# Fitting a nanobody to the LeuA allosteric domain

The target is a Chloroflexota bacterium protein containing the allosteric (dimerisation) domain of 2-isopropylmalate synthase, LeuA.

Target sequence: MYSSAVASFELLAGRSLDGYVAPLGLEYFLIVERRRPTEVDDETEMQAEAMVKVRVGETLSQTAADGNGPVSALDAAVRRALLESFPDLDRVHLVDYKVRIINPDGGADAAVRVLIESSDGVHLWRTVGASTDVVEASWLALQDAYEYWIMRWGGI

Starting nanobody, numbered sequentially along the chain: EVQLVESGGGLVQPGGSLRLSCVGSGRYLSVYVMGWYRQAPGQEPEFLARIGGLGDTEYADSVKGRFTISRDLAKSTVYLQMDYLKPEDTAVYYCNAKLPGTRKQAWGQGTQVTVSS

Predicted structure:
């Protein structure tokens, strides 16, 4: 649990302003994971593929990307979609990713908190997502990471 | 793509106040970094103030404490309140909107402010 997810808190405050329009909106995502043995060292390698549809204003982009896990693939696909509208976003990258189960006695309904730290080479910021689904929690934190950069740093 | 229209300029006595307005035509104004600049004849343009998408502000040292930038997102309008005006504040004042993550920006036509006794 990080009390330093200040960026997500600032976004909550910003979103409450009358007339606020978010710079992006997710229509959907699809993630496929597959397990594949490597031919070189007999190890099994996990591969993930993500497809996303992202709206920026009236522009709709559908992109896909690979990753070495579901969050990596999702991040890459979202980045590819956003770069069409925000080319300078290629400076932004994930620095840290942490997952915590909040109430383990909840069984299948246990909440998960994801904390993401992002950087544009000059700034660092932290965002958070919570859900009973770790992929959704990760998406919420990622969405905040990109929205925060656009709204706070992307024009400076 | 976004169009900006300034208003509120005019003639004012030293020590007086003016409020400039800048109305934007876009649905997306909350995303833009909005700013005010001025240019006097024969001088380079000068940054005065800006307000970002989350309401964060920045001011040039030359106007801190006298000028205040604010906005009303529902009206797609950005304001510059100018207090304790001096003859040195005489210039054409421009509104600017910068789209984050790009090099795109838009400028208004400018509004004249004249501070004279």

Every structure and binding outcome here is predicted by computer, not measured.

## CDR2 and its CDR1 neighbours

Round 1 makes three mutations in the binder: valine 33 to leucine, glycine 52 to aspartate and aspartate 56 to asparagine. Val33 rests on target Gly155, Gly52 grazes target Met151, and Asp56 forms a salt bridge with target Arg152. Following these mutations, the binder is predicted to bind more tightly, and all three carry forward.

Asp52 takes over the salt bridge, Asn56 stays against the same arginine, and Leu33 keeps the old valine's contact. Position 52 may present the negative charge better, though no single mutation can claim the gain.

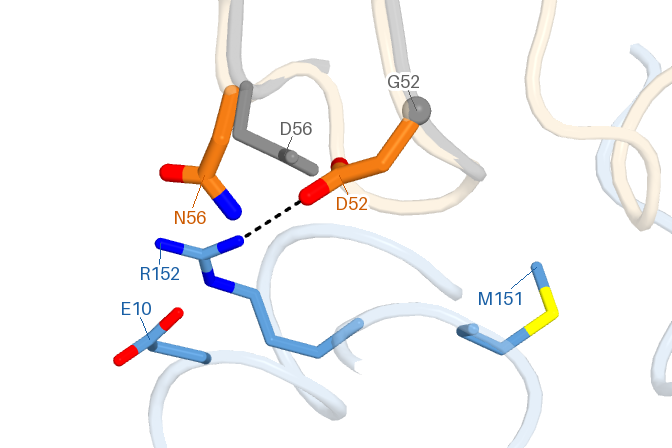
Aspartate 56 to asparagine and glycine 52 to aspartate near target Glu10, Met151 and Arg152, with old side chains gray, new ones orange and target residues blue. Throughout, dashed lines are the polar contacts of just the one model drawn; some don't hold up in repeat predictions, and the text doesn't count them.

Round 2 changes threonine 57, which has no steady target contact, to serine. With this mutation, binding is expected to stay about level, and the running best stands. Serine makes no steady contact either, so the missing methyl group probably matters little.

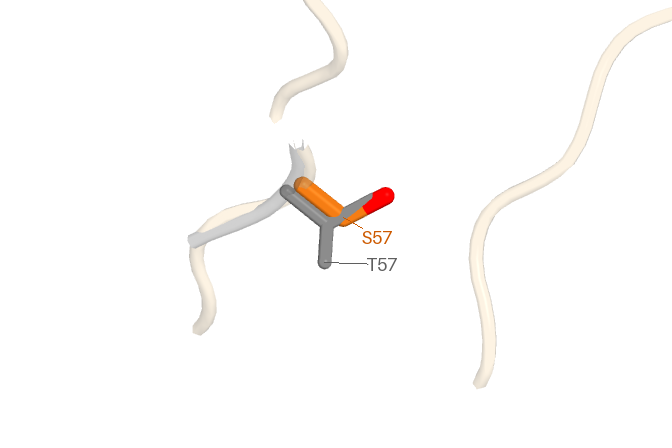
Threonine 57 to serine, with no target residue close enough to draw.

Round 3 changes leucine 29, a CDR1 residue also without steady contact, to phenylalanine. Against the target, this variant is predicted to perform better and becomes the running best. The contacts don't explain why: Phe29 gains none, and binder Gly53 loses its backbone hydrogen bond to target Met151. The ring may help shape the loop.

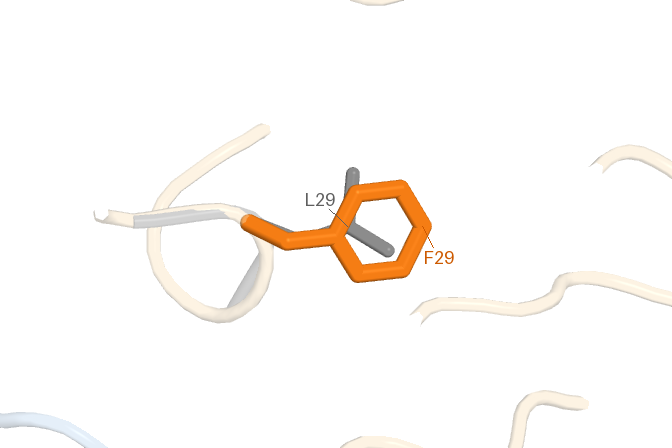
Leucine 29 to phenylalanine, with no target residue near enough to show.

## CDR1 and the tip of CDR3

Round 4 changes tyrosine 28 to isoleucine, proline 100 to serine and threonine 102 to isoleucine. Tyr28 lies against target Val21, Pro23, Val56 and Gly57, hydrogen bonding to the backbone of Pro23 and Gly57. Pro100 sits on target Ile150 and Gly154, while Thr102 skims target residues 85 to 88. Following these mutations, predicted binding is far weaker. No reliable pose emerges, perhaps because two loops lose their footholds together.

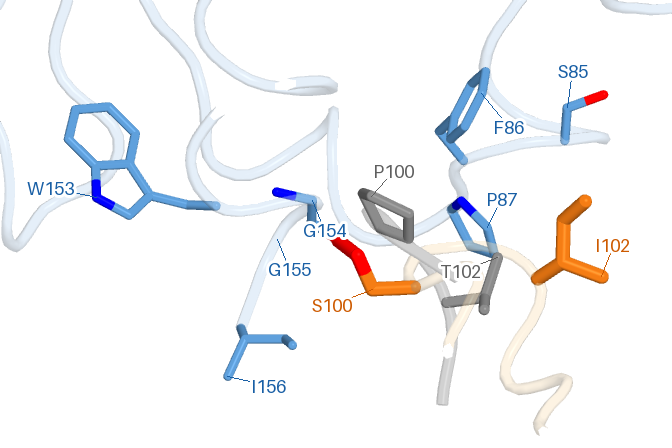
Proline 100 to serine and threonine 102 to isoleucine, near target Ser85 to Pro87 and Trp153 to Ile156.

Round 5 changes tyrosine 28 to tryptophan, serine 30 to asparagine and proline 100 to lysine. Tyr28 and Pro100 start as before, and Ser30 hydrogen bonds to the backbone of target Val21. Binding is expected to fall far below the running best.

Asn30 keeps that bond and Lys100 stretches along target residues 150 to 154, but Trp28 lacks the tyrosine's hydrogen bonds. Binder Ala74 also loses its backbone bond to target Asp18. The new contacts apparently cannot make up for the disturbed fit.

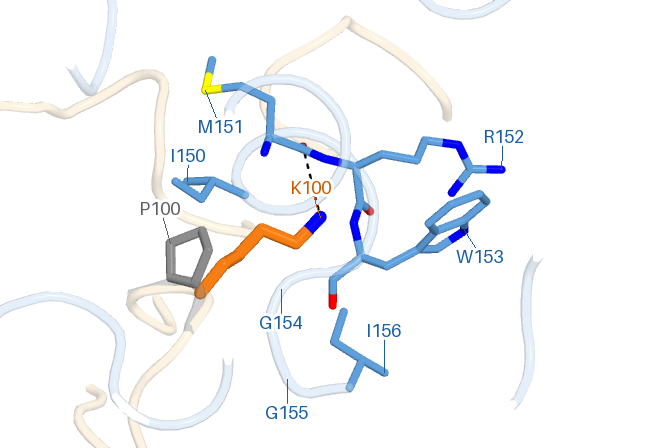
Proline 100 to lysine, beside target Ile150 to Ile156.

Round 6 changes leucine 33 to phenylalanine, glycine 101 to aspartate and threonine 102 to valine. Leu33 touches target Gly155, Gly101 makes backbone hydrogen bonds with target Asp88 and Gly154, and Thr102 is peripheral. The variant is predicted to perform far worse, with no dependable pose. An aspartate beside target Asp88 could repel it, although the bulkier Phe33 is also a suspect.

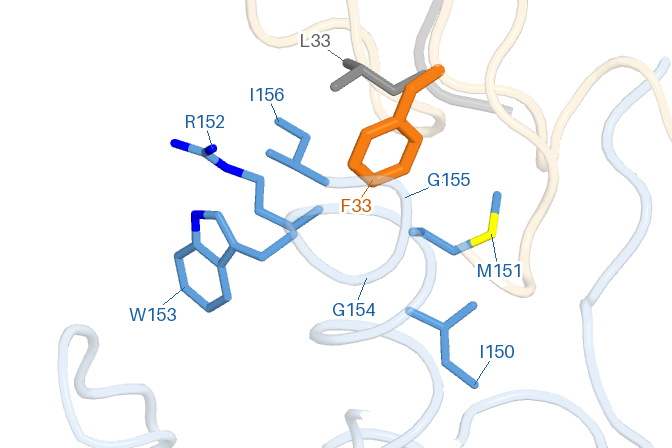
Leucine 33 to phenylalanine, near target Ile150 to Ile156.

Round 7 changes tyrosine 32 to phenylalanine, leucine 54 to asparagine and proline 100 to valine. Tyr32 has no steady contact, CDR2's Leu54 nestles against target Leu11, Tyr148 and Met151, and Pro100 covers target Ile150 and Gly154. Following these mutations, modelled binding is far weaker and the pose is uncertain. Polar asparagine seems a poor match for that hydrophobic patch, but its effect is not isolated.

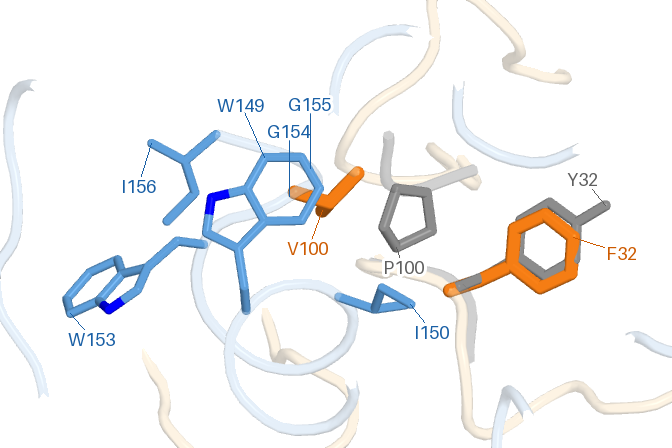
Proline 100 to valine and tyrosine 32 to phenylalanine, laid onto the earlier pose near target Trp149, Ile150 and Gly154.

Round 8 changes only proline 100, the partner of target Ile150 and Gly154, to leucine. Binding is expected to drop sharply, and no convincing pose appears. Since leucine is hydrophobic too, the likely loss is proline's compact ring and the backbone shape it enforces.

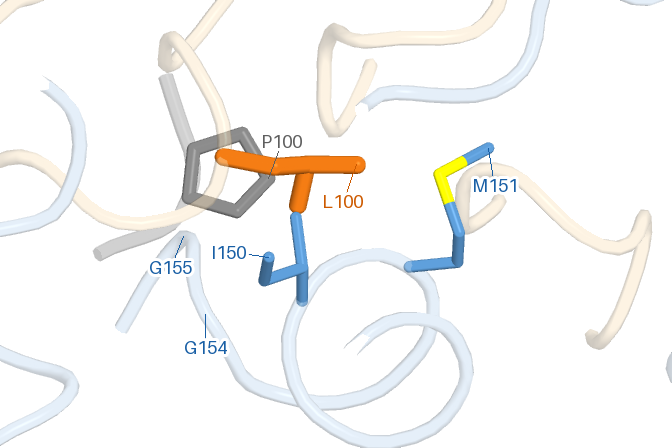
Proline 100 to leucine, beside target Ile150, Met151, Gly154 and Gly155.

Round 9 changes tyrosine 28 to phenylalanine, proline 100 to valine and arginine 103 to serine. Tyr28 and Pro100 hold their usual sites, and Arg103 brushes target Asp88. This variant is predicted to perform far worse than the running best.

Phe28 preserves the ring's packing but not the hydrogen bonds, as one might expect without a hydroxyl. Val100 additionally reaches target Phe86 and Gly155, and Ser103 stays marginal. Losing both the hydroxyl and proline's rigidity plausibly outweighs the extra packing.

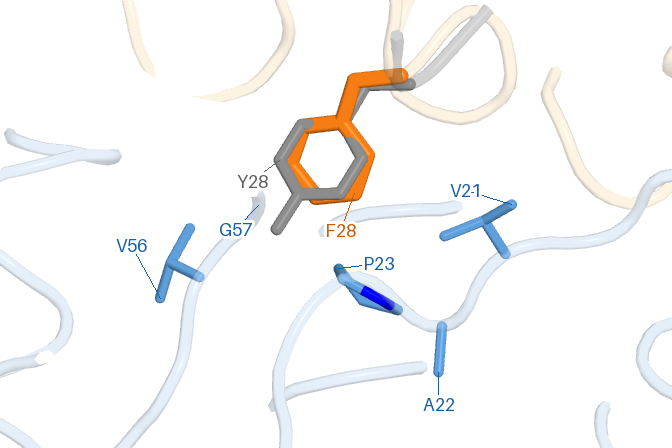
Tyrosine 28 to phenylalanine, among target Val21, Pro23, Val56 and Gly57.

Round 10 changes tyrosine 28 to phenylalanine, glycine 101 to serine and arginine 103 to methionine. Tyr28 bonds to target Pro23 and Gly57, Gly101 bonds to target Asp88 and Gly154, and Arg103 makes only glancing contact. Following these mutations, the binder is predicted to bind far less tightly, without a trustworthy pose. Besides the missing hydroxyl, even a small side chain at 101 may hinder the close backbone approach.

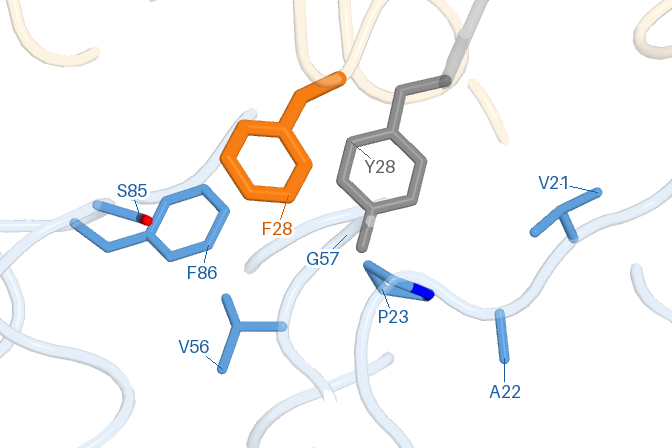
Tyrosine 28 to phenylalanine, near target Val21, Pro23, Gly57 and Phe86.

## CDR2 and CDR3 around the C-terminal helix

Round 11 changes leucine 54 to glutamate, asparagine 56 to glutamine and glycine 101 to aspartate. Leu54 occupies its hydrophobic patch, Asn56 leans on target Arg152, and Gly101 bonds to target Asp88 and Gly154. Binding is expected to decrease greatly, and the binder finds no reliable placement. Either new negative charge could be responsible, one facing a greasy surface and the other an aspartate.

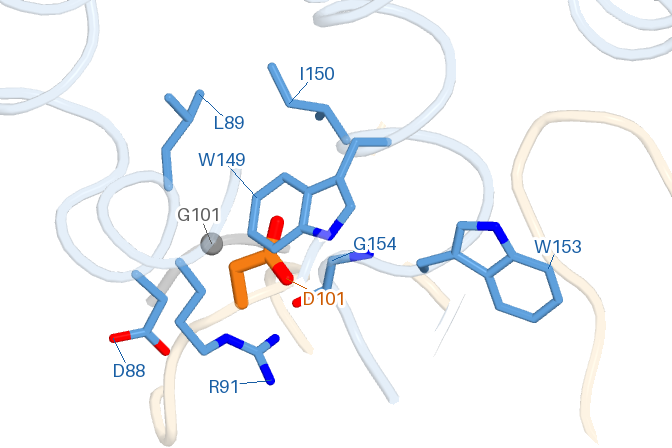
Glycine 101 to aspartate, laid onto the earlier pose near target Asp88, Arg91, Trp153 and Gly154.

## CDR1 along the target's loops

Round 12 changes valine 31 to threonine and threonine 57 to serine. Val31 touches target Pro23 and Met151, while Thr57 has no steady partner. The variant is predicted to perform better, and both mutations join the running best.

Thr31 keeps the same partners, Ser57 still has none, and binder Tyr28 loses touch with target Val56. Ser57 alone made little difference in round 2, so Thr31 is the likelier contributor. It keeps valine's shape while adding polarity, but the contacts don't explain the gain.

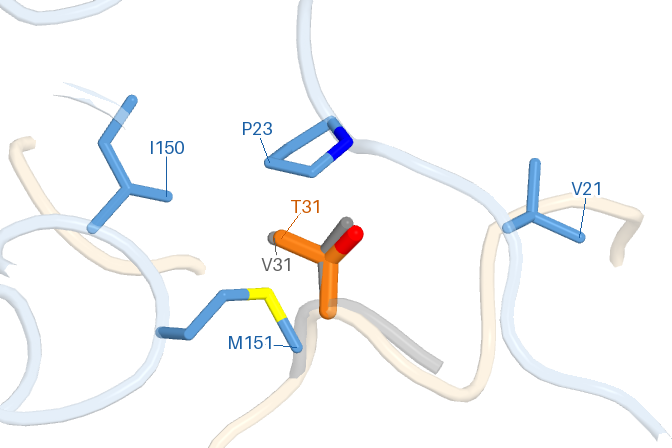
Valine 31 to threonine, near target Val21, Pro23, Ile150 and Met151.

Round 13 changes tyrosine 28 to isoleucine and threonine 102 to asparagine. Tyr28 now touches target Val21 and Gly57, bonding to the latter's backbone, and Thr102 skims target residues 85 to 88. Following these mutations, predicted binding is weaker.

Ile28 retains only packing against target Gly57. Asn102 gains a hydrogen bond to the backbone of target Ser85, and binder Arg103 forms a salt bridge with target Asp88, yet these seemingly fail to replace the tyrosine.

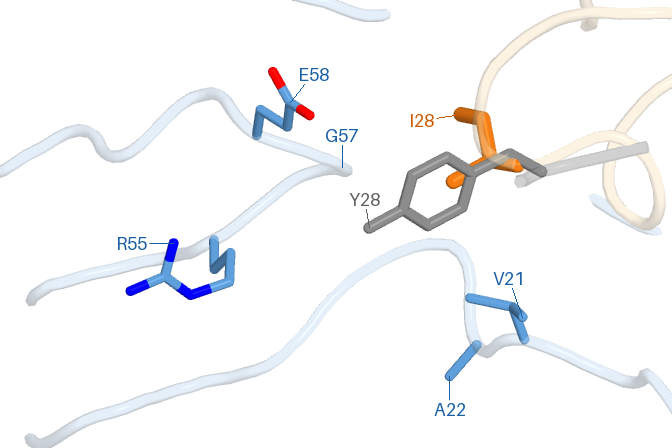
Tyrosine 28 to isoleucine, near target Val21, Gly57 and Glu58.

Round 14 changes threonine 31, tucked against target Pro23 and Met151, to arginine. Binding is expected to fall steeply, and no credible pose is found. A site that accepts valine and threonine probably has little room for a long, charged side chain.

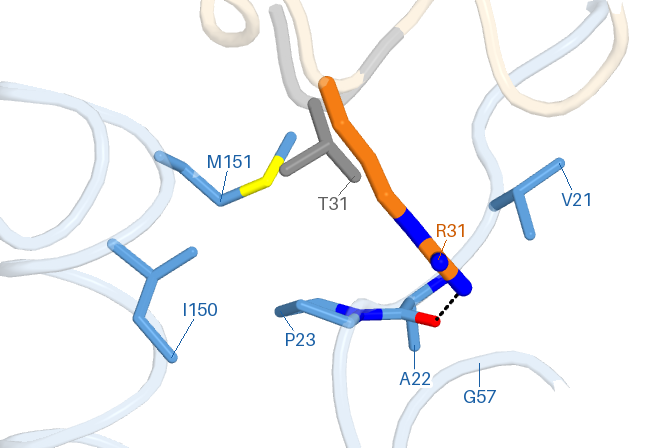
Threonine 31 to arginine, beside target Val21, Pro23 and Met151.

Round 15 changes serine 30 to tyrosine and asparagine 56 to glutamine. Ser30 bonds to target Val21, while Asn56 now hydrogen bonds to target Glu10 and touches target Arg152. This variant is predicted to perform far worse.

Tyr30 touches Val21 without the bond, and Gln56 keeps Glu10 but leaves Arg152. Binder Tyr28 and Thr31 lose contacts too, suggesting that the new ring displaces CDR1.

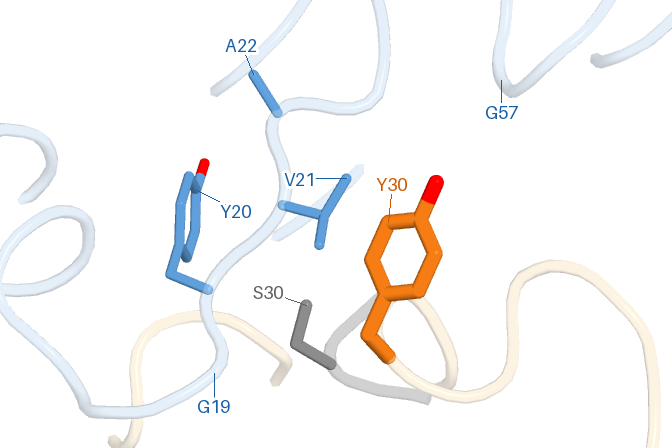
Serine 30 to tyrosine, near target Gly19, Tyr20 and Val21.

Round 16 changes serine 30 to proline and leucine 54 to isoleucine. Ser30 bonds to target Val21, and Leu54 contacts target Leu11, Tyr148 and Met151. Following these mutations, modelled binding is far weaker, with no secure pose. Proline cannot donate a hydrogen bond, and isoleucine's different branching may fit the patch poorly. Either could account for the loss.

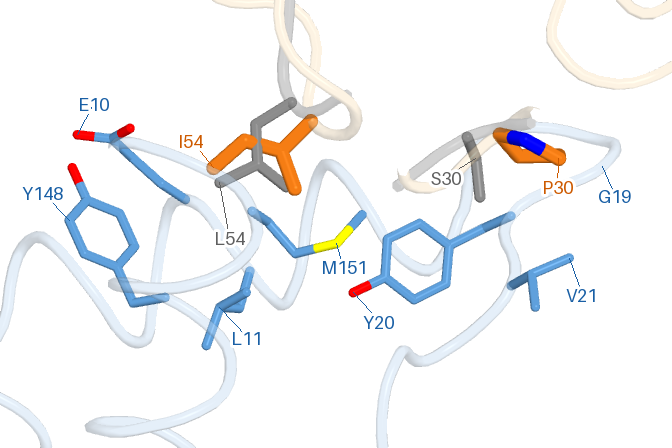
Leucine 54 to isoleucine and serine 30 to proline, near target Leu11, Val21, Tyr148 and Met151.

## What this target wants

The overall best design comes from round 12 and is predicted to bind far better than the start, with a confidently modelled interface. It carries Phe29, Thr31, Leu33, Asp52, Asn56 and Ser57.

Final sequence: EVQLVESGGGLVQPGGSLRLSCVGSGRYFSTYLMGWYRQAPGQEPEFLARIDGLGNSEYADSVKGRFTISRDLAKSTVYLQMDYLKPEDTAVYYCNAKLPGTRKQAWGQGTQVTVSS

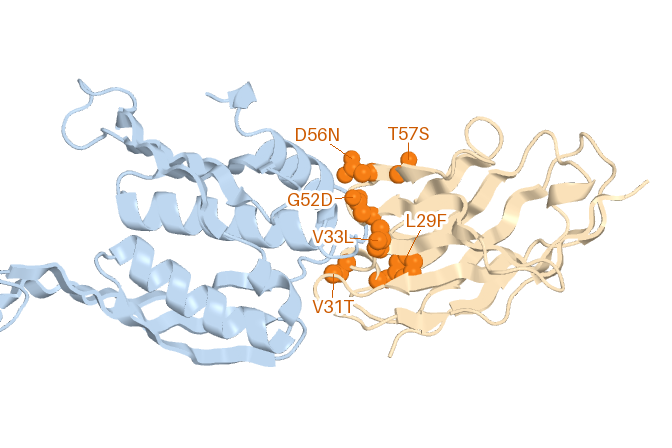
The final complex, with the target pale blue, the binder pale orange and side chains that differ from the start as orange spheres.

In CDR1, the predictions favor tyrosine at 28 and serine at 30, bonding to the backbones of target Gly57 and Val21, and a small, branched residue at 31. Binder Arg27 pairs with target Glu58, Leu33 meets target Gly155, and Phe29 appears to help indirectly.

In CDR2, they favor leucine at 54 on the hydrophobic patch, aspartate at 52 for target Arg152, and asparagine at 56 near target Glu10. In CDR3, they favor proline at 100 and glycine at 101, close against target Gly154. Framework Leu73 and Ala74 of the binder rest along target residues 17 to 20.

The clearest things to avoid are leucine at 100 and arginine at 31, each tested alone. Replacing binder Tyr28, Ser30, Leu54 or Gly101 also looks risky, though that evidence comes only from combined mutations. Here the predictions reward preserving the loops' close fit more than adding contacts.